# A nanobody against the BTB domain of the inhibitor of Bruton tyrosine kinase

## The covered surface

The nanobody covered a largely hydrophobic face of the BTB domain of the human inhibitor of Bruton tyrosine kinase. Two helical segments supplied aromatic and aliphatic side chains, bordered by loops bearing charged and polar residues.

Target sequence: HDVTFQVGNRLFPAHKYILAVHSDFFQKLFLSDGNTSEFTDIYQKDEDSAGCHLFVVEKVHPDMFEYLLQFIYTDTCDFLT

Starting nanobody: QVQLQESGGGLVQAGGSLRLSCTVSGRTYSISATGWFRQAAGKGREFVAAMFWGNGGPYHTDSVKGRFTISKDSAKNTMYLQMNSLKPEDTAVYYCAHLDLFLGGGRLRLDYNWGQGTQVTVSS

Structure prediction before any mutation:
């Protein structure tokens, strides 16, 4: 994992490459290099020396966010096969 | 911003059926999903079902599997929840919610919106 999303009290570890390949939103988010002022309801909280970023997602129910991530990862797996 | 309009709630006897509709205006071409939540009196909002507007399988929570079916009509921008074999414990306000990864207009946003809710009451 090289990114983690905090949604409410839940954490969702993920991979920037997978998200960016399937979503221009995530590609732009990760290119922002920690400056999320152009974004609403998502901001970067921490960045460590290993390059693992923590993003806080506001106002979204964690189950909906989990469902979104599962879709992206499932579509990626289908693409690679 | 996306606008959501729910309809189809009402009073029904146990064992009956209802179909809820959620029309989602202003969807983008980005990855998006619409789902249904419900809130019984004195409880938090419970995730019921969701479906992507693109290709992808639906989700139904375990307590409604086999009884509720989510479906969509992309041409009408409408997501449906068919509720069969209704039980009194299904009584709740049902909300649709929409998550869109919006990219445009000089601002980038994770667009998440709720409808106003529609009451479903199941009498014994």
């Amino acid at each position: 994992h090289d990114v983690t999303f905090q949604v409410g009290n839940r954490l969702f570890p993920a991979h920037k490459y997978i998200l960016a390949v399937h979503s221009d939103f995530f590609q732009k988010l990760f290119l922002s290099d920690g400056n999320t002022s152009e974004f609403t309801d998502i901001y970067q909280k921490d960045e460590d020396s290993a390059g693992c970023h923590l993003f806080v997602v506001e106002k979204v129910h964690p189950d909906m966010f989990e469902y979104l991530l599962q879709f992206i990862y499932t579509d990626t797996c289908d693409f690679l096969t | 911003q996306v606008q959501l309009q729910e309809s189809g709630g009402g009073l029904v006897q146990a064992g009956g059926s209802l179909r809820l509709s959620c029309t989602v205006s202003g969807r983008t071409y980005s990855i998006s999903a619409t789902g249904w939540f419900r809130q019984a009196a004195g409880k938090g909002r419970e995730f019921v079902a969701a479906m992507f507007w693109g290709n992808g399988g639906p989700y139904h929570t375990d307590s409604v599997k086999g009884r509720f079916t989510i479906s969509k009509d992309s041409a009408k921008n409408t997501m449906y929840l068919q509720m069969n074999s209704l039980k009194p414990e299904d009584t709740a306000v049902y909300y649709c919610a929409h998550l869109d990864l919006f990219l445009g207009g000089g601002r980038l946003r994770l667009d998440y919106n709720w409808g106003q809710g529609t009451q479903v009451t199941v009498s014994s």

Residues were numbered sequentially along each chain, rather than by an antibody scheme. All structures and effects on binding were a model's estimates, plausible perhaps, but never measured.

Initially, the binder's CDR1 and CDR2 lay against the helix carrying target Y67, L68 and F71, while framework residues covered H61, D63 and M64. CDR3 reached across target F25, F26 and V60 to K28 and the E38–T40 loop. Each trial introduced substitutions into the template, meaning the best design up to that point.

## The far end of CDR3 and the CDR2 loop

Trial 1, R109L+Y112P, produced a large predicted loss. In the template, binder R109 had rested on target T40, and Y112 on K59, V60 and M64. The variant could not be placed reliably. Proline lacks an aromatic face and restricts the backbone, but its effect could not be separated from that of removing the arginine.

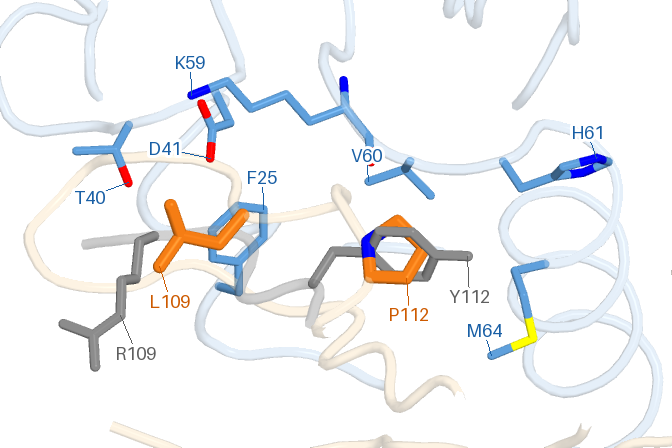
R109L+Y112P overlaid on the template's pose near T40, K59, V60 and M64, with old side chains gray, new ones orange and target residues blue. Throughout, dashed lines are the polar contacts of just the one model drawn; the text counts only contacts that most of the models share.

In trial 2, N55Y+L110K brought a large predicted loss, and the binding mode became uncertain. Binder N55 had only grazed target F71, whereas L110 had nestled against F25 and V57. A charged lysine on that nonpolar patch was the likelier culprit, although neither substitution was tried alone.

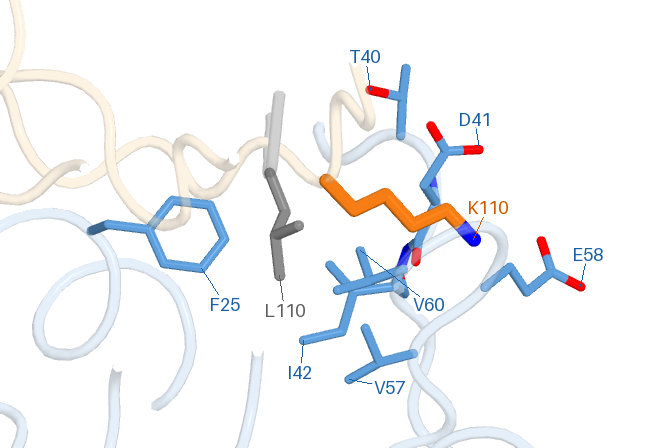
L110K overlaid on the template's pose beside target F25, I42 and V57.

F52Y+L103E, in trial 3, left predicted binding essentially unchanged and was not adopted. Binder Y52 kept the phenylalanine's contacts with target L68 and F71, and met Y67 through a backbone hydrogen bond in place of packing. E103 gave up the leucine's contact with target K28 and put a negative charge near D24. Either both substitutions were tolerated or their effects cancelled.

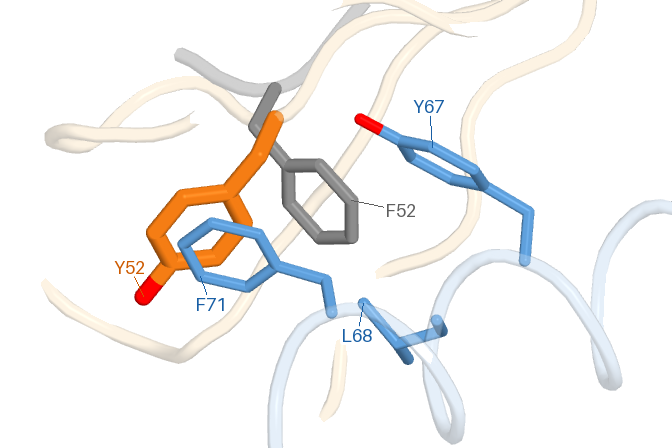
F52Y beside target Y67, L68 and F71.

Trial 4 made R109N, with a predicted loss. The arginine had lain against target T40, and no dependable pose emerged with the shorter, neutral asparagine. This single substitution showed that R109 mattered, although its modest contact did not fully explain why.

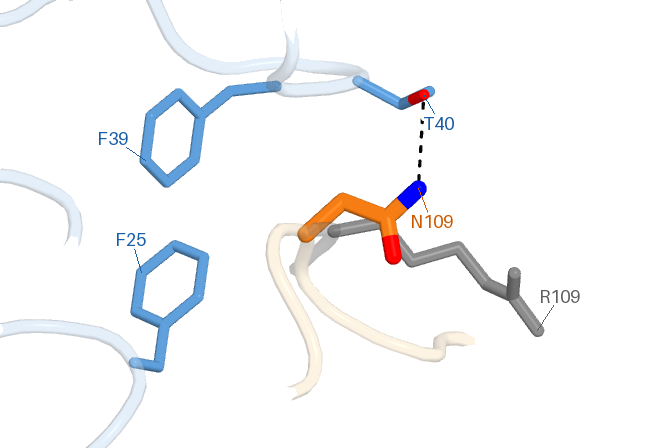
R109N near target F25, F39 and T40.

A predicted loss followed Y112T in trial 5, with the nanobody's placement left in doubt. A small, branched threonine probably could not span target K59, V60 and M64 as the tyrosine ring had.

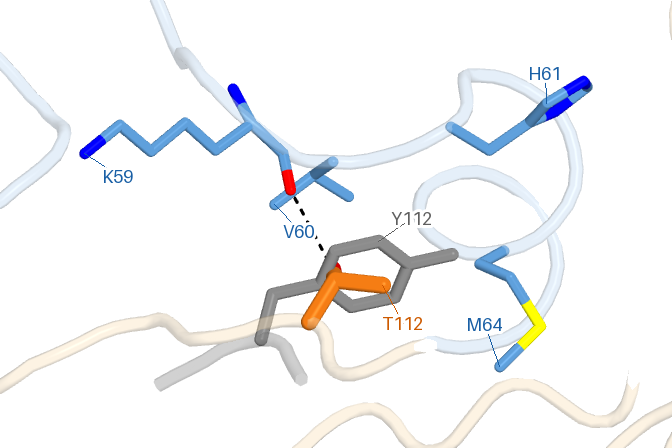
Y112T near target K59, V60, H61 and M64.

Trial 6 combined P58M+R109K and gave a large predicted loss, without a trustworthy pose. Binder P58 had only brushed target Y67, but may have shaped CDR2. Lysine preserved the charge of R109 beside target T40, yet lacked its flat guanidinium group. Either change could have been responsible.

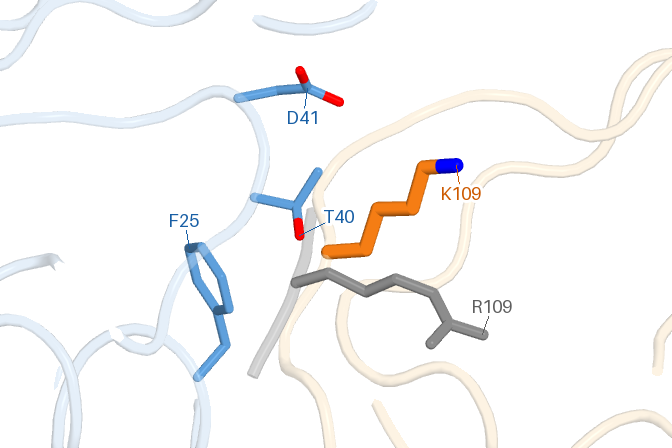
R109K near target F25, T40 and D41.

Y112F yielded a predicted gain in trial 7 and entered the template. The ring stayed on target K59, V60 and M64 and now also reached H61. Elsewhere, binder W114 met target H61, and R107 met E38 and F39. Together with the threonine result, this suggested that the site favored an aromatic ring and was better served without the hydroxyl.

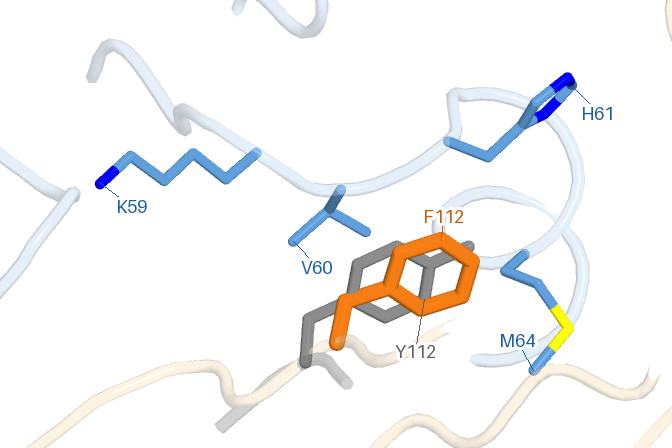
Y112F against target K59, V60, H61 and M64.

## The Y67 helix and the E38–T40 loop

Trial 8 introduced F52M+G57P, for a predicted gain, and both were carried forward. Binder M52 still packed against target Y67 and F71 and added a backbone hydrogen bond to Y67, while binder I31 took over the contact with L68. P57 preserved the glycine's backbone bond to Y67, although binder A50 lost its own. Proline may have stiffened CDR2 in a useful shape, but the credit belonged to the pair.

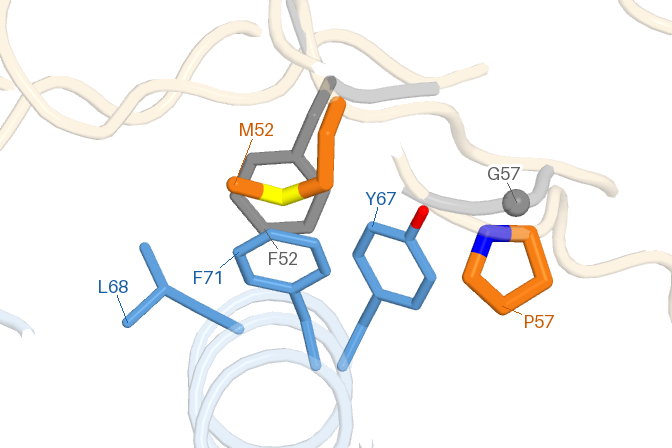
F52M+G57P beside target Y67, L68 and F71.

R107S made no appreciable predicted difference in trial 9, so the arginine stayed. Both side chains merely skimmed target E38, consistent with a peripheral position where the positive charge contributed little.

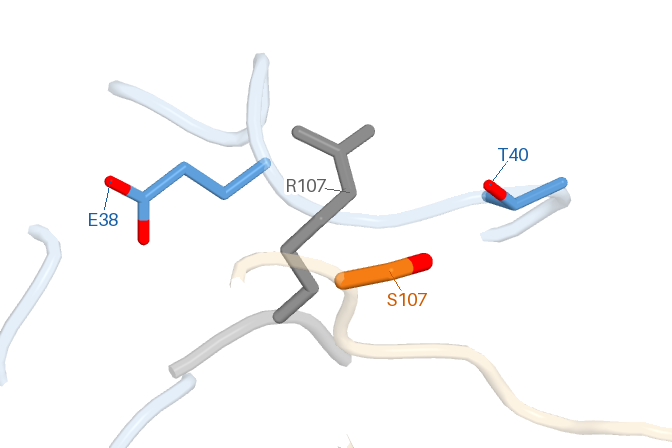
R107S near target E38 and T40.

With A33M+L99G+L108V, trial 10 recorded a large predicted loss and no credible pose. Binder A33 had sat against target Y67, and L99 against V60, M64 and L68. L108 had touched target F25, K28 and F39 while bonding to the T40 backbone. Crowding by methionine, a cavity left by glycine and the shorter reach of valine were all possible causes.

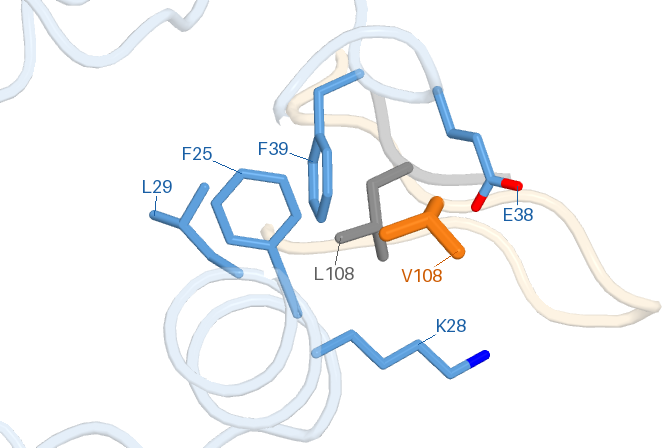
L108V near target F25, K28, E38 and F39.

In trial 11, M52F+L99V led to a predicted loss. The restored phenylalanine regained target L68 but lost its backbone bond to Y67, while that of binder A50 returned. V99 touched only target M64, having withdrawn from V60 and L68. Position 99 thus seemed to need leucine's reach, though the reversal at 52 may also have contributed.

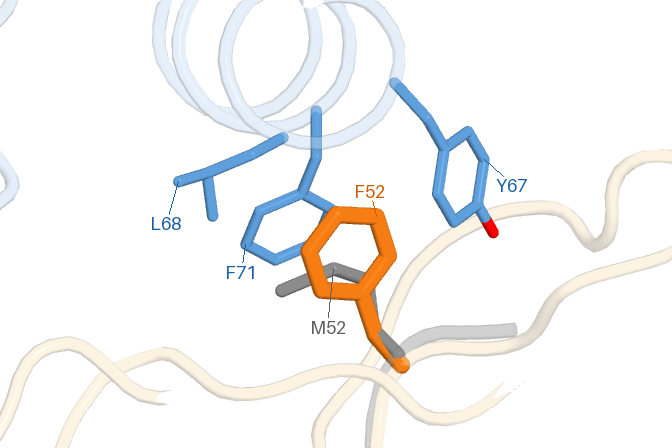
M52F against target Y67, L68 and F71.

## The K28 rim and the F25 patch

Trial 12 substituted L108D, and the result was a predicted gain that passed into the template. Aspartate gave up the leucine's contact with target F25 but remained against K28 and F39 and formed a salt bridge with K28. Its backbone now bonded to target E38 as well as T40. These polar interactions apparently outweighed the nearby negative charge of E38.

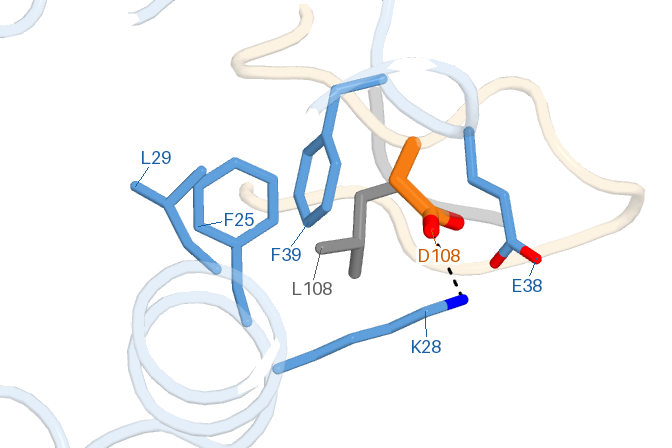
L108D among target F25, K28, E38 and F39.

For G35L+G106A+D108W in trial 13, the outcome was a large predicted loss, with no reliable placement. Binder G35 and G106 had lain just within reach of target M64 and E38, respectively, and may have had no room for side chains. Tryptophan added bulk and removed the charge that had paired with target K28. The individual effects were unresolved.

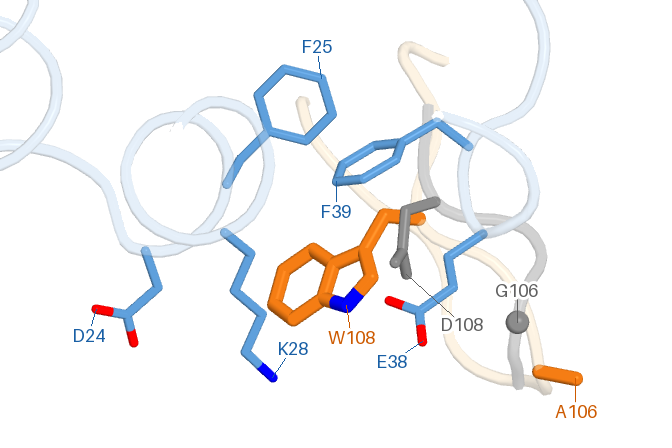
G106A+D108W near target K28, E38 and F39.

L101W resulted in a predicted loss in trial 14. Tryptophan touched the same target residues as leucine, F25, F26 and L68, but other contacts disappeared: binder F37 left target D63, F47 left Y67, and L103 left K28. The larger ring may have wedged the surfaces apart.

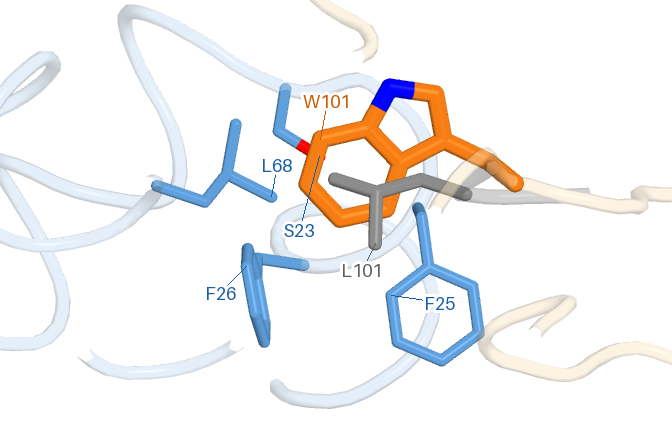
L101W against target F25, F26 and L68.

Trial 15 paired L101F+L110Y and returned a large predicted loss. Binder F101 added target F65 to the leucine's partners. Y110 lost F65 but reached target D41 and V60, and hydrogen-bonded to the backbones of D41 and E58. However, binder F47 and L103 again lost their respective contacts with target Y67 and K28, and R109 left T40. Despite the new bonds, the two rings probably fitted the hydrophobic patch less well than the leucines.

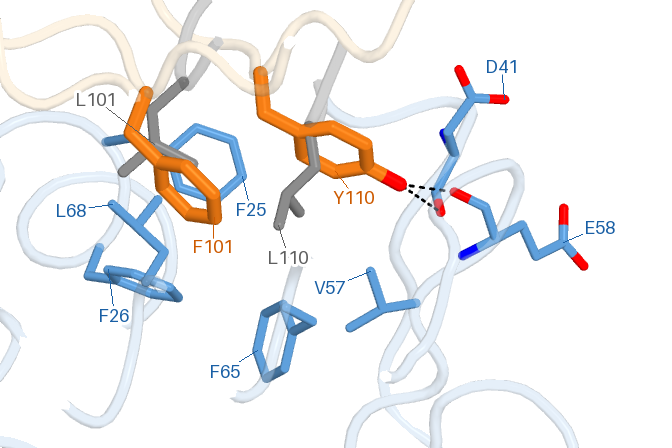
L101F+L110Y among target F25, F26, D41, V57, E58 and F65.

Predicted binding held level with M51W+F102V+D108H in trial 16, and the template stood. Binder positions 51 and 102 remained at the fringes of target Y67 and F25, respectively. H108 lost the salt bridge to target K28 but also relieved the repulsion from E38. It kept both backbone bonds and packed on K28, E38 and F39, while binder R107 gained contacts along the same loop. The salt bridge therefore appeared replaceable, at least in this combination.

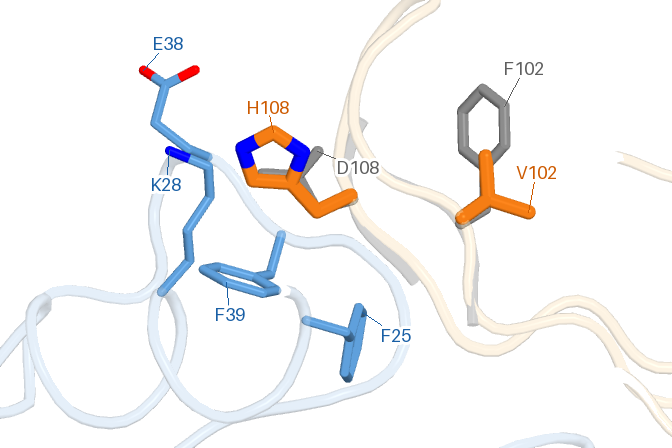
F102V+D108H near target F25, K28, E38 and F39.

## CDR2 and the tip of CDR3

Trial 17 made M52T+D100G+G104A, a predicted gain, and all three joined the template. Threonine kept the methionine's backbone bond to target Y67 and its packing on Y67 and F71. Binder positions 100 and 104 had no persistent target contact before or after. Binder R107 replaced R109 against target T40, L110 lost I42, and D108 ceased packing on K28 while keeping the salt bridge. These shifts did not explain the gain, which might have reflected a change in loop conformation.

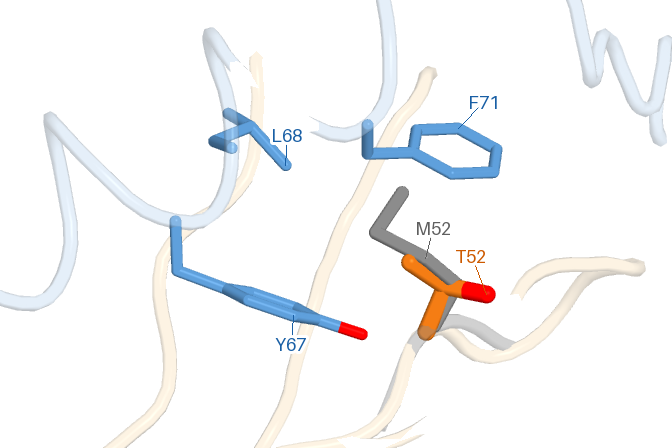
M52T beside target Y67, L68 and F71.

R107H, in trial 18, was predicted to be about neutral and was not retained. Histidine lost the arginine's packing on target T40 but preserved the backbone hydrogen bond with E38. As with serine, side-chain identity seemed to matter little here.

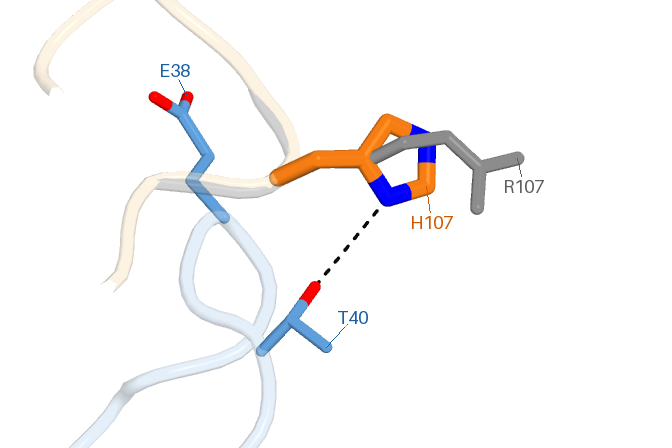
R107H near target E38 and T40.

## The interface as a whole

The best design came from trial 17 and differed from the start by F52T+G57P+D100G+G104A+L108D+Y112F. It represented a large predicted gain overall, with a confidently modelled interface.

Final nanobody: QVQLQESGGGLVQAGGSLRLSCTVSGRTYSISATGWFRQAAGKGREFVAAMTWGNGPPYHTDSVKGRFTISKDSAKNTMYLQMNSLKPEDTAVYYCAHLGLFLAGGRDRLDFNWGQGTQVTVSS

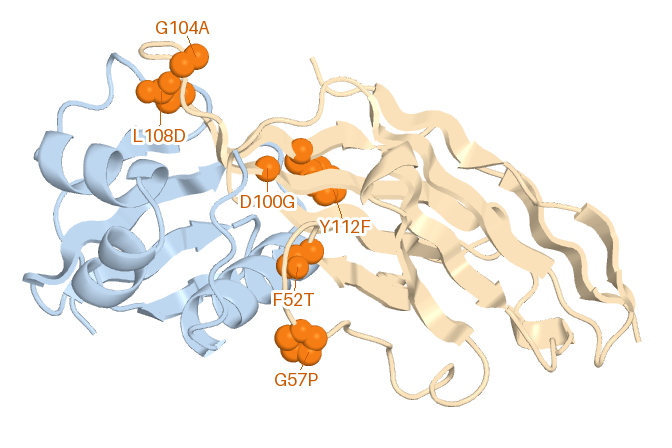
The final complex, with the target pale blue, the binder pale orange and side chains that differ from the start shown as orange spheres.

The predictions favored leucines at binder positions 99, 101 and 110, covering the hydrophobic patch formed by target F25, F26, V57, V60, M64, F65 and L68. Phenylalanine was preferred at 112, against target V60, H61 and M64, where binder framework residues F37, F47 and W114 extended the coverage.

Around target Y67 and F71, the favored arrangement combined packing by binder I31, A33, A50 and Y59 with backbone hydrogen bonds from T52 and P57. Position 52 did not require a ring. At the polar rim, the predictions favored backbone pairing with target E38 and T40, and an aspartate at binder 108 facing K28, although histidine was tolerated there alongside other substitutions. Binder 107 accepted varied side chains, whereas R109 was best left in place.

The changes to avoid, on these predictions, were tryptophan at 101, threonine at 112 and asparagine at 109. Less certainly, because they were tried only in combination, so were a shorter residue at 99, phenylalanine at 101, lysine or tyrosine at 110, valine or tryptophan at 108, and proline at 112. Across the hydrophobic patch, a close fit appeared to count for more than added bulk.